# Designing a minibinder for SsrA-binding protein

Target, SsrA-binding protein: MAKKKDSNALAQNRKASFDYAIEDTIEAGMVLTGTEIKSVRQSKINIADAYVRFDGGEATLHNCHISPFEQGNRFNHDPLRVRKLLLHKKQINQLIGASGRDGYTIIPLKVYIKNGFAKCLLGVGKGKKKYDKREDLKKKDAKRDVDRAMRDRQKY

Starting binder, 85 residues: MVEEYKKMMERARKELQNGGLSEEGERELNEFYDRYKSLSKKDREELSDYIKDVVVAYANYALNNGLPESDLLKKLKEIMLSDDD

Here is the predicted structure of the unmutated complex.
Amino acid sequence: MAKKKDSNALAQNRKASFDYAIEDTIEAGMVLTGTEIKSVRQSKINIADAYVRFDGGEATLHNCHISPFEQGNRFNHDPLRVRKLLLHKKQINQLIGASGRDGYTIIPLKVYIKNGFAKCLLGVGKGKKKYDKREDLKKKDAKRDVDRAMRDRQKY
Amino acid sequence: MVEEYKKMMERARKELQNGGLSEEGERELNEFYDRYKSLSKKDREELSDYIKDVVVAYANYALNNGLPESDLLKKLKEIMLSDDD
Repeated sequence: MAKKKDSNALAQNRKASFDYAIEDTIEAGMVLTGTEIKSVRQSKINIADAYVRFDGGEATLHNCHISPFEQGNRFNHDPLRVRKLLLHKKQINQLIGASGRDGYTIIPLKVYIKNGFAKCLLGVGKGKKKYDKREDLKKKDAKRDVDRAMRDRQKY
Repeated sequence: MVEEYKKMMERARKELQNGGLSEEGERELNEFYDRYKSLSKKDREELSDYIKDVVVAYANYALNNGLPESDLLKKLKEIMLSDDD
């Protein structure tokens, strides 16, 4: 099944396919605490605003929200803790090189469980033009979604 | 030979996920580290995901137990950082 990974994905960055043309993907291991992995198994993880940094030759995942695990009250994690991503040097160099090209960025695409721990699929993406043909500027009444995420409010 | 390394790494990963690496697992991984650069590029590539999984399991074990990185974990991460050519 070509899309079976969706049934295994515990988080997806669905916005990425709208904003970027993904040209290549690389799978990274995620270093998580015990409470973090438990929350991830419950799909309580959000990578929509997550990003990757490369500091000192290491990859880290930022702004990845993993909700506290309910039975781990005193031993829980910081939901926005910076997490290490484990990759081979060749893969890190490929990602650094790609991110240095105009219009390219590294996007966390998916998180899933493999062999008992979390993996994060990273994409090399090129920004798309900002026009949105599905909406055609003129047909609206829009949708008020105009804050892209929230609402009642209008400014969009 | 590659299949034997894969099975060893799967055992080591499972040990790390279940409370820590045995003395035999530690010895086997140290011996693998000593032989890594003599493996063909094809064999190293075939083992790439298995090595990564062991390193992730080991890092998770250290993190969850409040332990510093062991010398063996540092060696295995060095393999990941030397993977080129």

The target site centers on strands bearing Gly29, Met30, Leu86 and Phe117, alongside the charged Glu58, Lys84 and Lys119. Target loops add Val31 to Thr33, His88 and Asn115. The effect of each change is inferred from a computed assessment of a predicted interface, so neither structures nor outcomes are measured.

Each round alters the working design, the best one so far.

## Round 1: V56S/A59V

Binder Val56 rests against target Leu86 and Phe117, and binder Ala59 against target Val31. In what direction, if any, would V56S/A59V move binding?

Prediction: Downward. No reliable pose emerges, so the starting design stays. Polar serine may suit this hydrophobic patch poorly, though either change could be responsible.

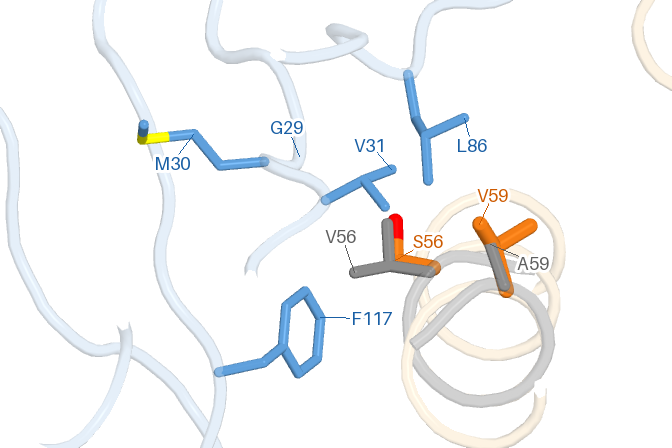
V56S/A59V is shown with old side chains gray, new ones orange, and target Gly29, Val31, Leu86 and Phe117 blue. Throughout, dashed lines are the polar contacts of just the one model drawn; the description keeps to bonds found in a majority of the models.

## Round 2: R13H/A59L

Binder Arg13 hydrogen-bonds to the target's Asn115 backbone and touches its Phe117; binder Ala59 meets target Val31. Does R13H/A59L improve binding?

Prediction: No, binding is about the same, and the pair is dropped. His13 keeps the packing without the hydrogen bond, while Leu59 adds target Leu86. Loss and gain may cancel.

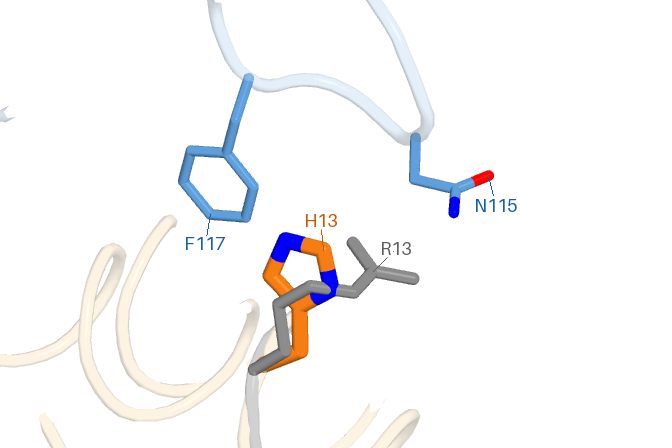
R13H appears beside target Asn115 and Phe117, with the old binder overlaid on the new pose.

## Round 3: K52I/N60D

Binder Lys52 and Asn60 hydrogen-bond to the target backbone at Glu27 and Leu32, respectively. Does K52I/N60D lose or gain affinity?

Prediction: It loses affinity and is discarded. The binder cannot be placed with confidence. Neither isoleucine nor charged aspartate has a side-chain hydrogen-bond donor, which may explain the loss.

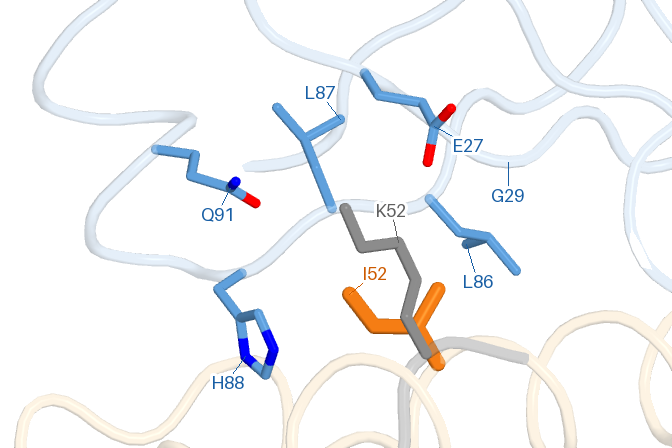
K52I is shown near target Glu27, Leu86 and His88.

## Round 4: V56M/A59M

On helix 3, binder Val56 and Ala59 cover target Leu86, Phe117 and Val31. Would V56M/A59M be a step backward?

Prediction: No, a step forward, and this becomes the working design. Met56 adds target Gly29, Met30 and Val31, while Met59 stays on that valine. Long, flexible side chains probably fill the surface better, outweighing polar contacts lost by binder Ser48 and Asp53.

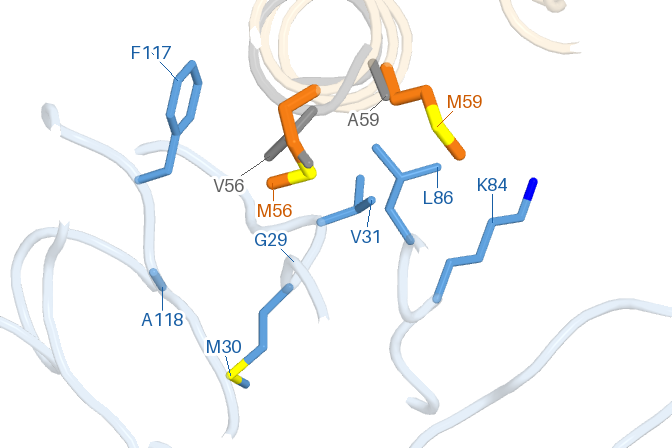
V56M/A59M is shown with target Gly29, Met30, Val31, Leu86 and Phe117.

## Round 5: L63V/L81Q

Binder Leu63 lies along target Val31, Leu32 and Thr33, while binder Leu81 grazes target Lys89. What does L63V/L81Q do to binding?

Prediction: It enhances binding, and both changes are kept. Val63 retains target Val31 and Thr33, and Gln81 leans on target Lys89 and hydrogen-bonds to its backbone. The new bond, an easier fit for valine, or both may help.

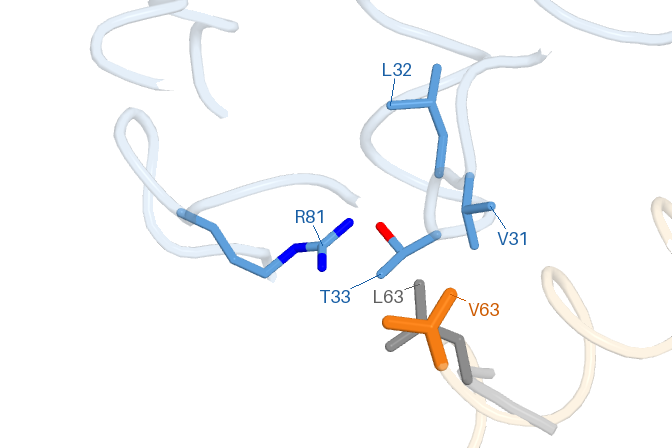
L63V appears beside target Val31, Leu32 and Thr33.

## Round 6: K52Y

Binder Lys52 now sits near target Lys119, another positive charge. In what direction, if any, would K52Y move binding?

Prediction: Upward, so it joins the working design. Tyr52 hydrogen-bonds to the target backbone at Gly29 and Leu86 and lies against target Leu86 and His88. It likely relieves repulsion while supplying both a ring for packing and a hydroxyl for anchoring.

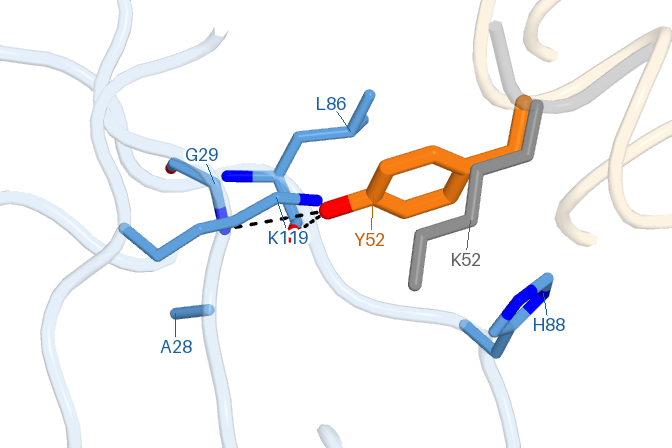
K52Y is shown among target Gly29, Leu86, His88 and Lys119.

## Round 7: V55F

Binder Val55 contacts target Leu86. Does V55F represent an improvement?

Prediction: No, a large regression, so valine stays. Phe55 reaches nothing beyond target Leu86, while binder Met80 loses that residue and binder Asn64 loses target Thr33. The bulky ring may shift how the helices sit.

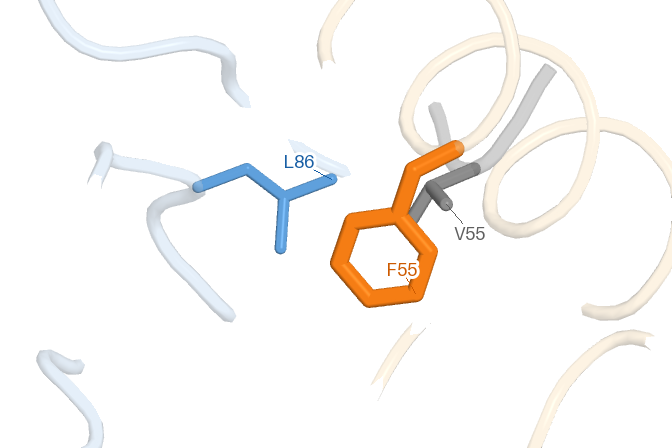
V55F appears next to target Leu86.

## Round 8: V63Y

Binder Val63 touches target Val31 and Thr33. Does V63Y lose or gain affinity?

Prediction: It loses a great deal and is dropped. Tyr63 keeps target Thr33 and hydrogen-bonds to target Arg81, but leaves target Val31. Binder Lys77 also loses its salt bridge to target Glu58. A compact side chain seems to fit this loop better.

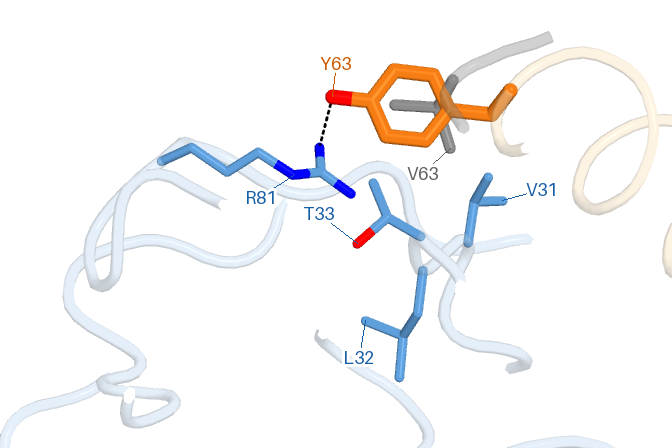
V63Y is shown with target Val31, Thr33 and Arg81.

## Round 9: D53W/E69Y

Binder Asp53 rests on target Phe117, and binder Glu69 forms a salt bridge with target Lys84. Would D53W/E69Y be a step backward?

Prediction: Yes, binding worsens sharply, and neither change is kept. Trp53 spreads over target Lys114, Asn115, Phe117 and Lys119, while Tyr69 hydrogen-bonds to target Lys84. Removing negative charges beside these lysines may cost more than the packing returns.

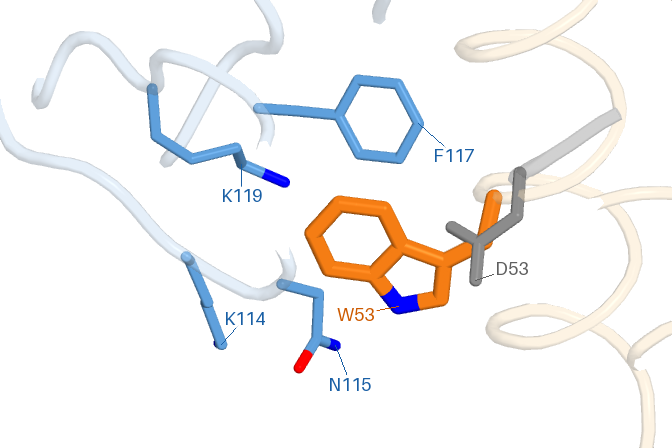
D53W appears among target Lys114, Asn115, Phe117 and Lys119.

## Round 10: S48E/Y52R

Binder Ser48 only brushes target His88, while binder Tyr52 bonds to the target backbone at Gly29 and Leu86. What does S48E/Y52R do to binding?

Prediction: It greatly impairs binding and is set aside. Glu48 and Arg52 form salt bridges with target Lys90 and Glu27, respectively. However, tyrosine's hydrogen bonds vanish and positive charge returns beside target Lys119, plausibly outweighing those gains.

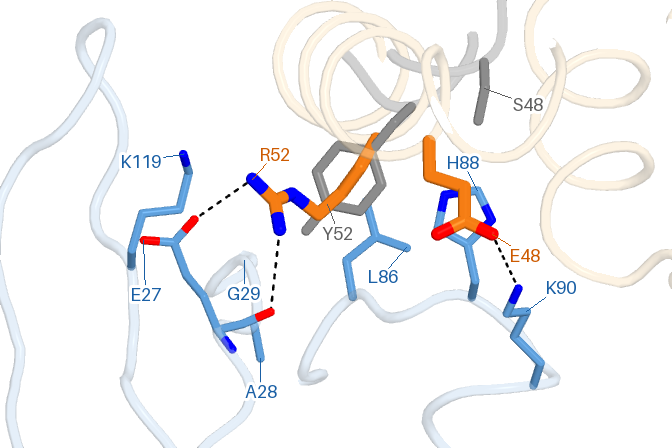
S48E/Y52R is shown with target Glu27, His88, Lys90 and Lys119.

## Round 11: N60T

Binder Asn60 hydrogen-bonds to the backbone of target Leu32. In what direction, if any, would N60T move binding?

Prediction: Downward, so asparagine stays. Thr60 merely skims target Val31 and Leu32. Although polar, it is probably too short to make the same bond.

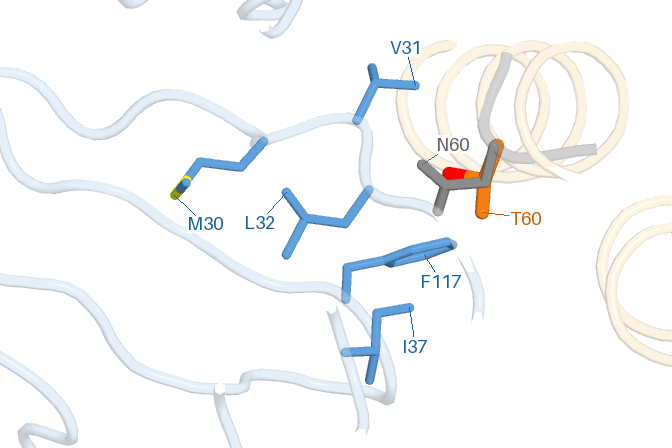
N60T appears beside target Val31 and Leu32.

## Round 12: M59E/M80G

Binder Met59 lies against target Val31 and Lys84, and binder Met80 against target Leu86. Is M59E/M80G an improvement?

Prediction: No, a large regression, and the pair is dropped. Glu59 makes a salt bridge with target Lys84, but binder Glu69 loses its own. Gly80 offers only a backbone hydrogen bond to target His88. Lost hydrophobic cover and a glycine-loosened helix 4 are both possible causes.

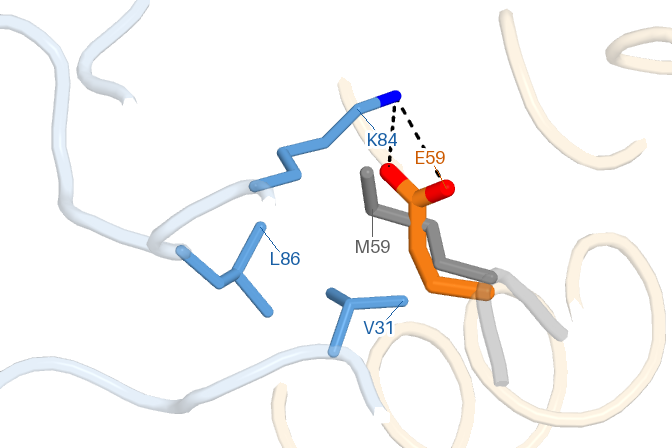
M59E is shown with target Val31, Lys84 and Leu86.

## Round 13: K77R

Binder Lys77 pairs with target Glu58 while lying near the positive target Lys84. Does K77R lose or gain affinity?

Prediction: Neither to any clear degree, so lysine stays. Arg77 has the same attraction and repulsion, suggesting that either positive side chain serves.

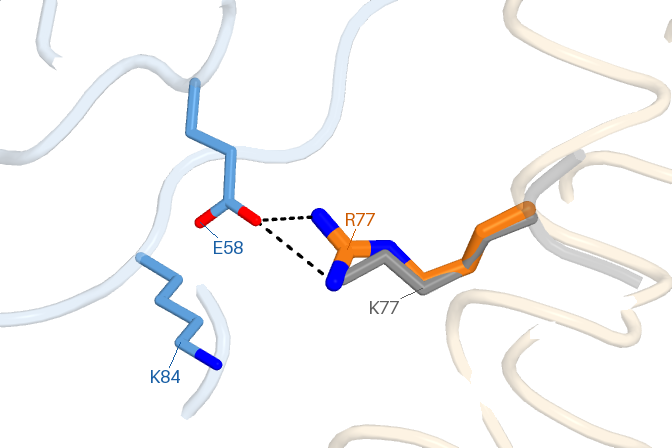
K77R appears near target Glu58 and Lys84.

## Round 14: Y52M/M56W

Binder Tyr52 bonds to the target backbone, and binder Met56 covers target Gly29, Met30, Leu86 and Phe117. Would Y52M/M56W be a step backward?

Prediction: Yes, a long one, and the working design stands. Met52 touches target Leu86, Leu87 and His88 without hydrogen bonds, while Trp56 trades target Met30 for Lys119. The missing hydroxyl, the rigid indole, or both may be responsible.

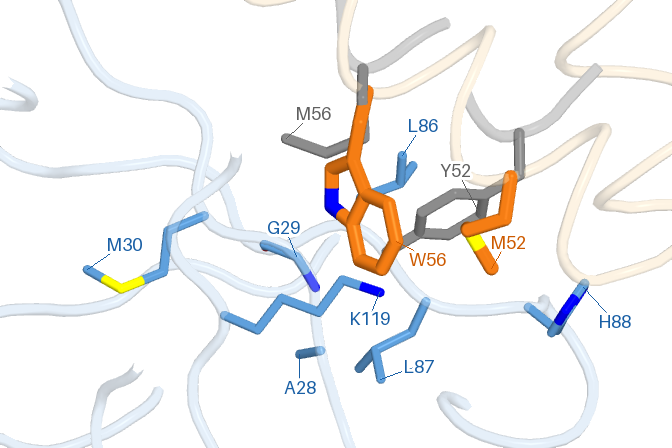
Y52M/M56W is shown with target Gly29, Met30, Leu86, His88 and Lys119.

## Round 15: A57G/M80V

Binder Ala57 touches target Phe117, and binder Met80 touches target Leu86. What does A57G/M80V do to binding?

Prediction: It enhances binding, and both changes are carried forward. Gly57 hardly reaches target Phe117, while Val80 meets target His88 and makes a backbone-to-backbone hydrogen bond with target Lys89. Binder Arg13 and Asp53 regain bonds to target Asn115. The smaller residues may let the binder settle closer.

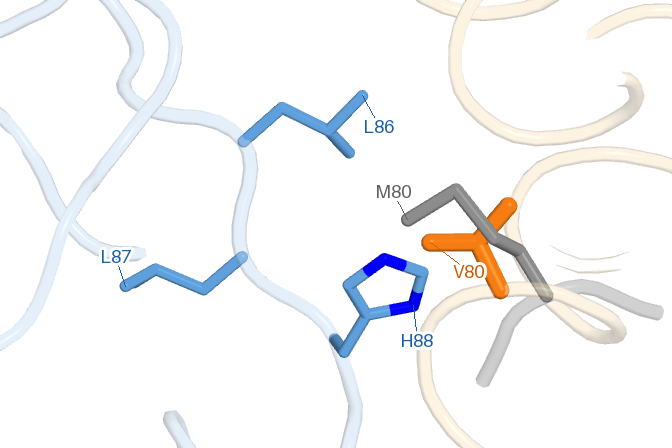
M80V appears beside target Leu86, Leu87 and His88.

## Round 16: M59I/V80I

Binder Met59 spans target Val31, Lys84 and Leu86, and binder Val80 rests on target His88. In what direction, if any, would M59I/V80I move binding?

Prediction: Steeply downward, so neither change is kept. Ile80 adds target Leu86, but Ile59 loses target Lys84, and binder Arg13 and Asn60 lose their bonds to the target backbone. Branching at 59 or extra bulk at 80 may nudge the binder out of register.

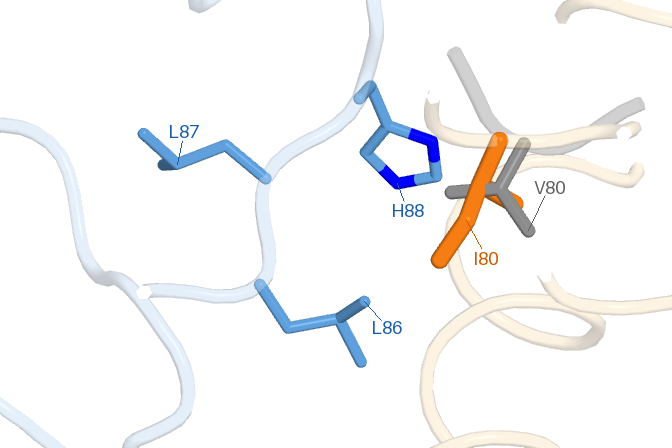
V80I is shown with target Leu86, Leu87 and His88.

## The design with K52Y/V56M/A57G/A59M/L63V/M80V/L81Q

The best design comes from round 15. Its modelled interface is confident, and it is predicted to bind far better than the start.

Final binder: MVEEYKKMMERARKELQNGGLSEEGERELNEFYDRYKSLSKKDREELSDYIYDVVMGYMNYAVNNGLPESDLLKKLKEIVQSDDD

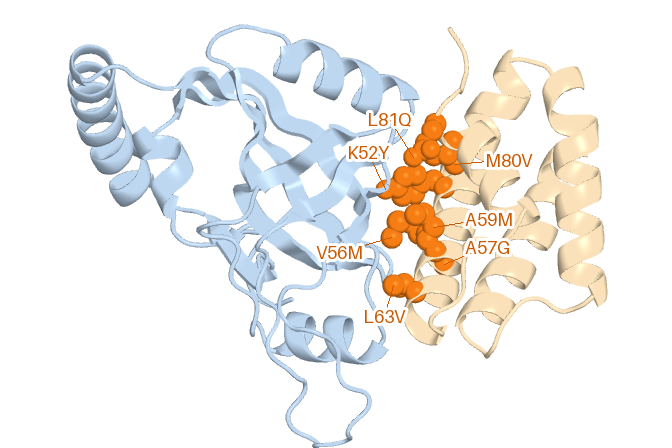
The whole complex shows the target in pale blue, the binder in pale orange, and side chains that differ from the start as orange spheres.

## What this target wants

The predictions favor a hydrophobic face on binder helix 3 over target Val31, Leu86 and Phe117: flexible methionines at 56 and 59, and compact valines at 55 and 63. They also favor side chains that reach the target backbone, notably binder Tyr52 and Asn60, with Arg13 and Asn64 making similar bonds.

Around this core, the favored binder keeps acids at 53 and 69 and a positive residue at 77. It has small residues at 57 and 80 (glycine and valine) and glutamine at 81, although none of these three changes is tested alone.

The predictions argue against large rings at binder positions 55 and 63, a shorter side chain at 60, and positive charge at 52. Paired changes also cast doubt on tryptophan at 53 or 56 and on charged or beta-branched residues at 59. Extra packing or a new salt bridge is not expected to help reliably when it displaces existing anchors.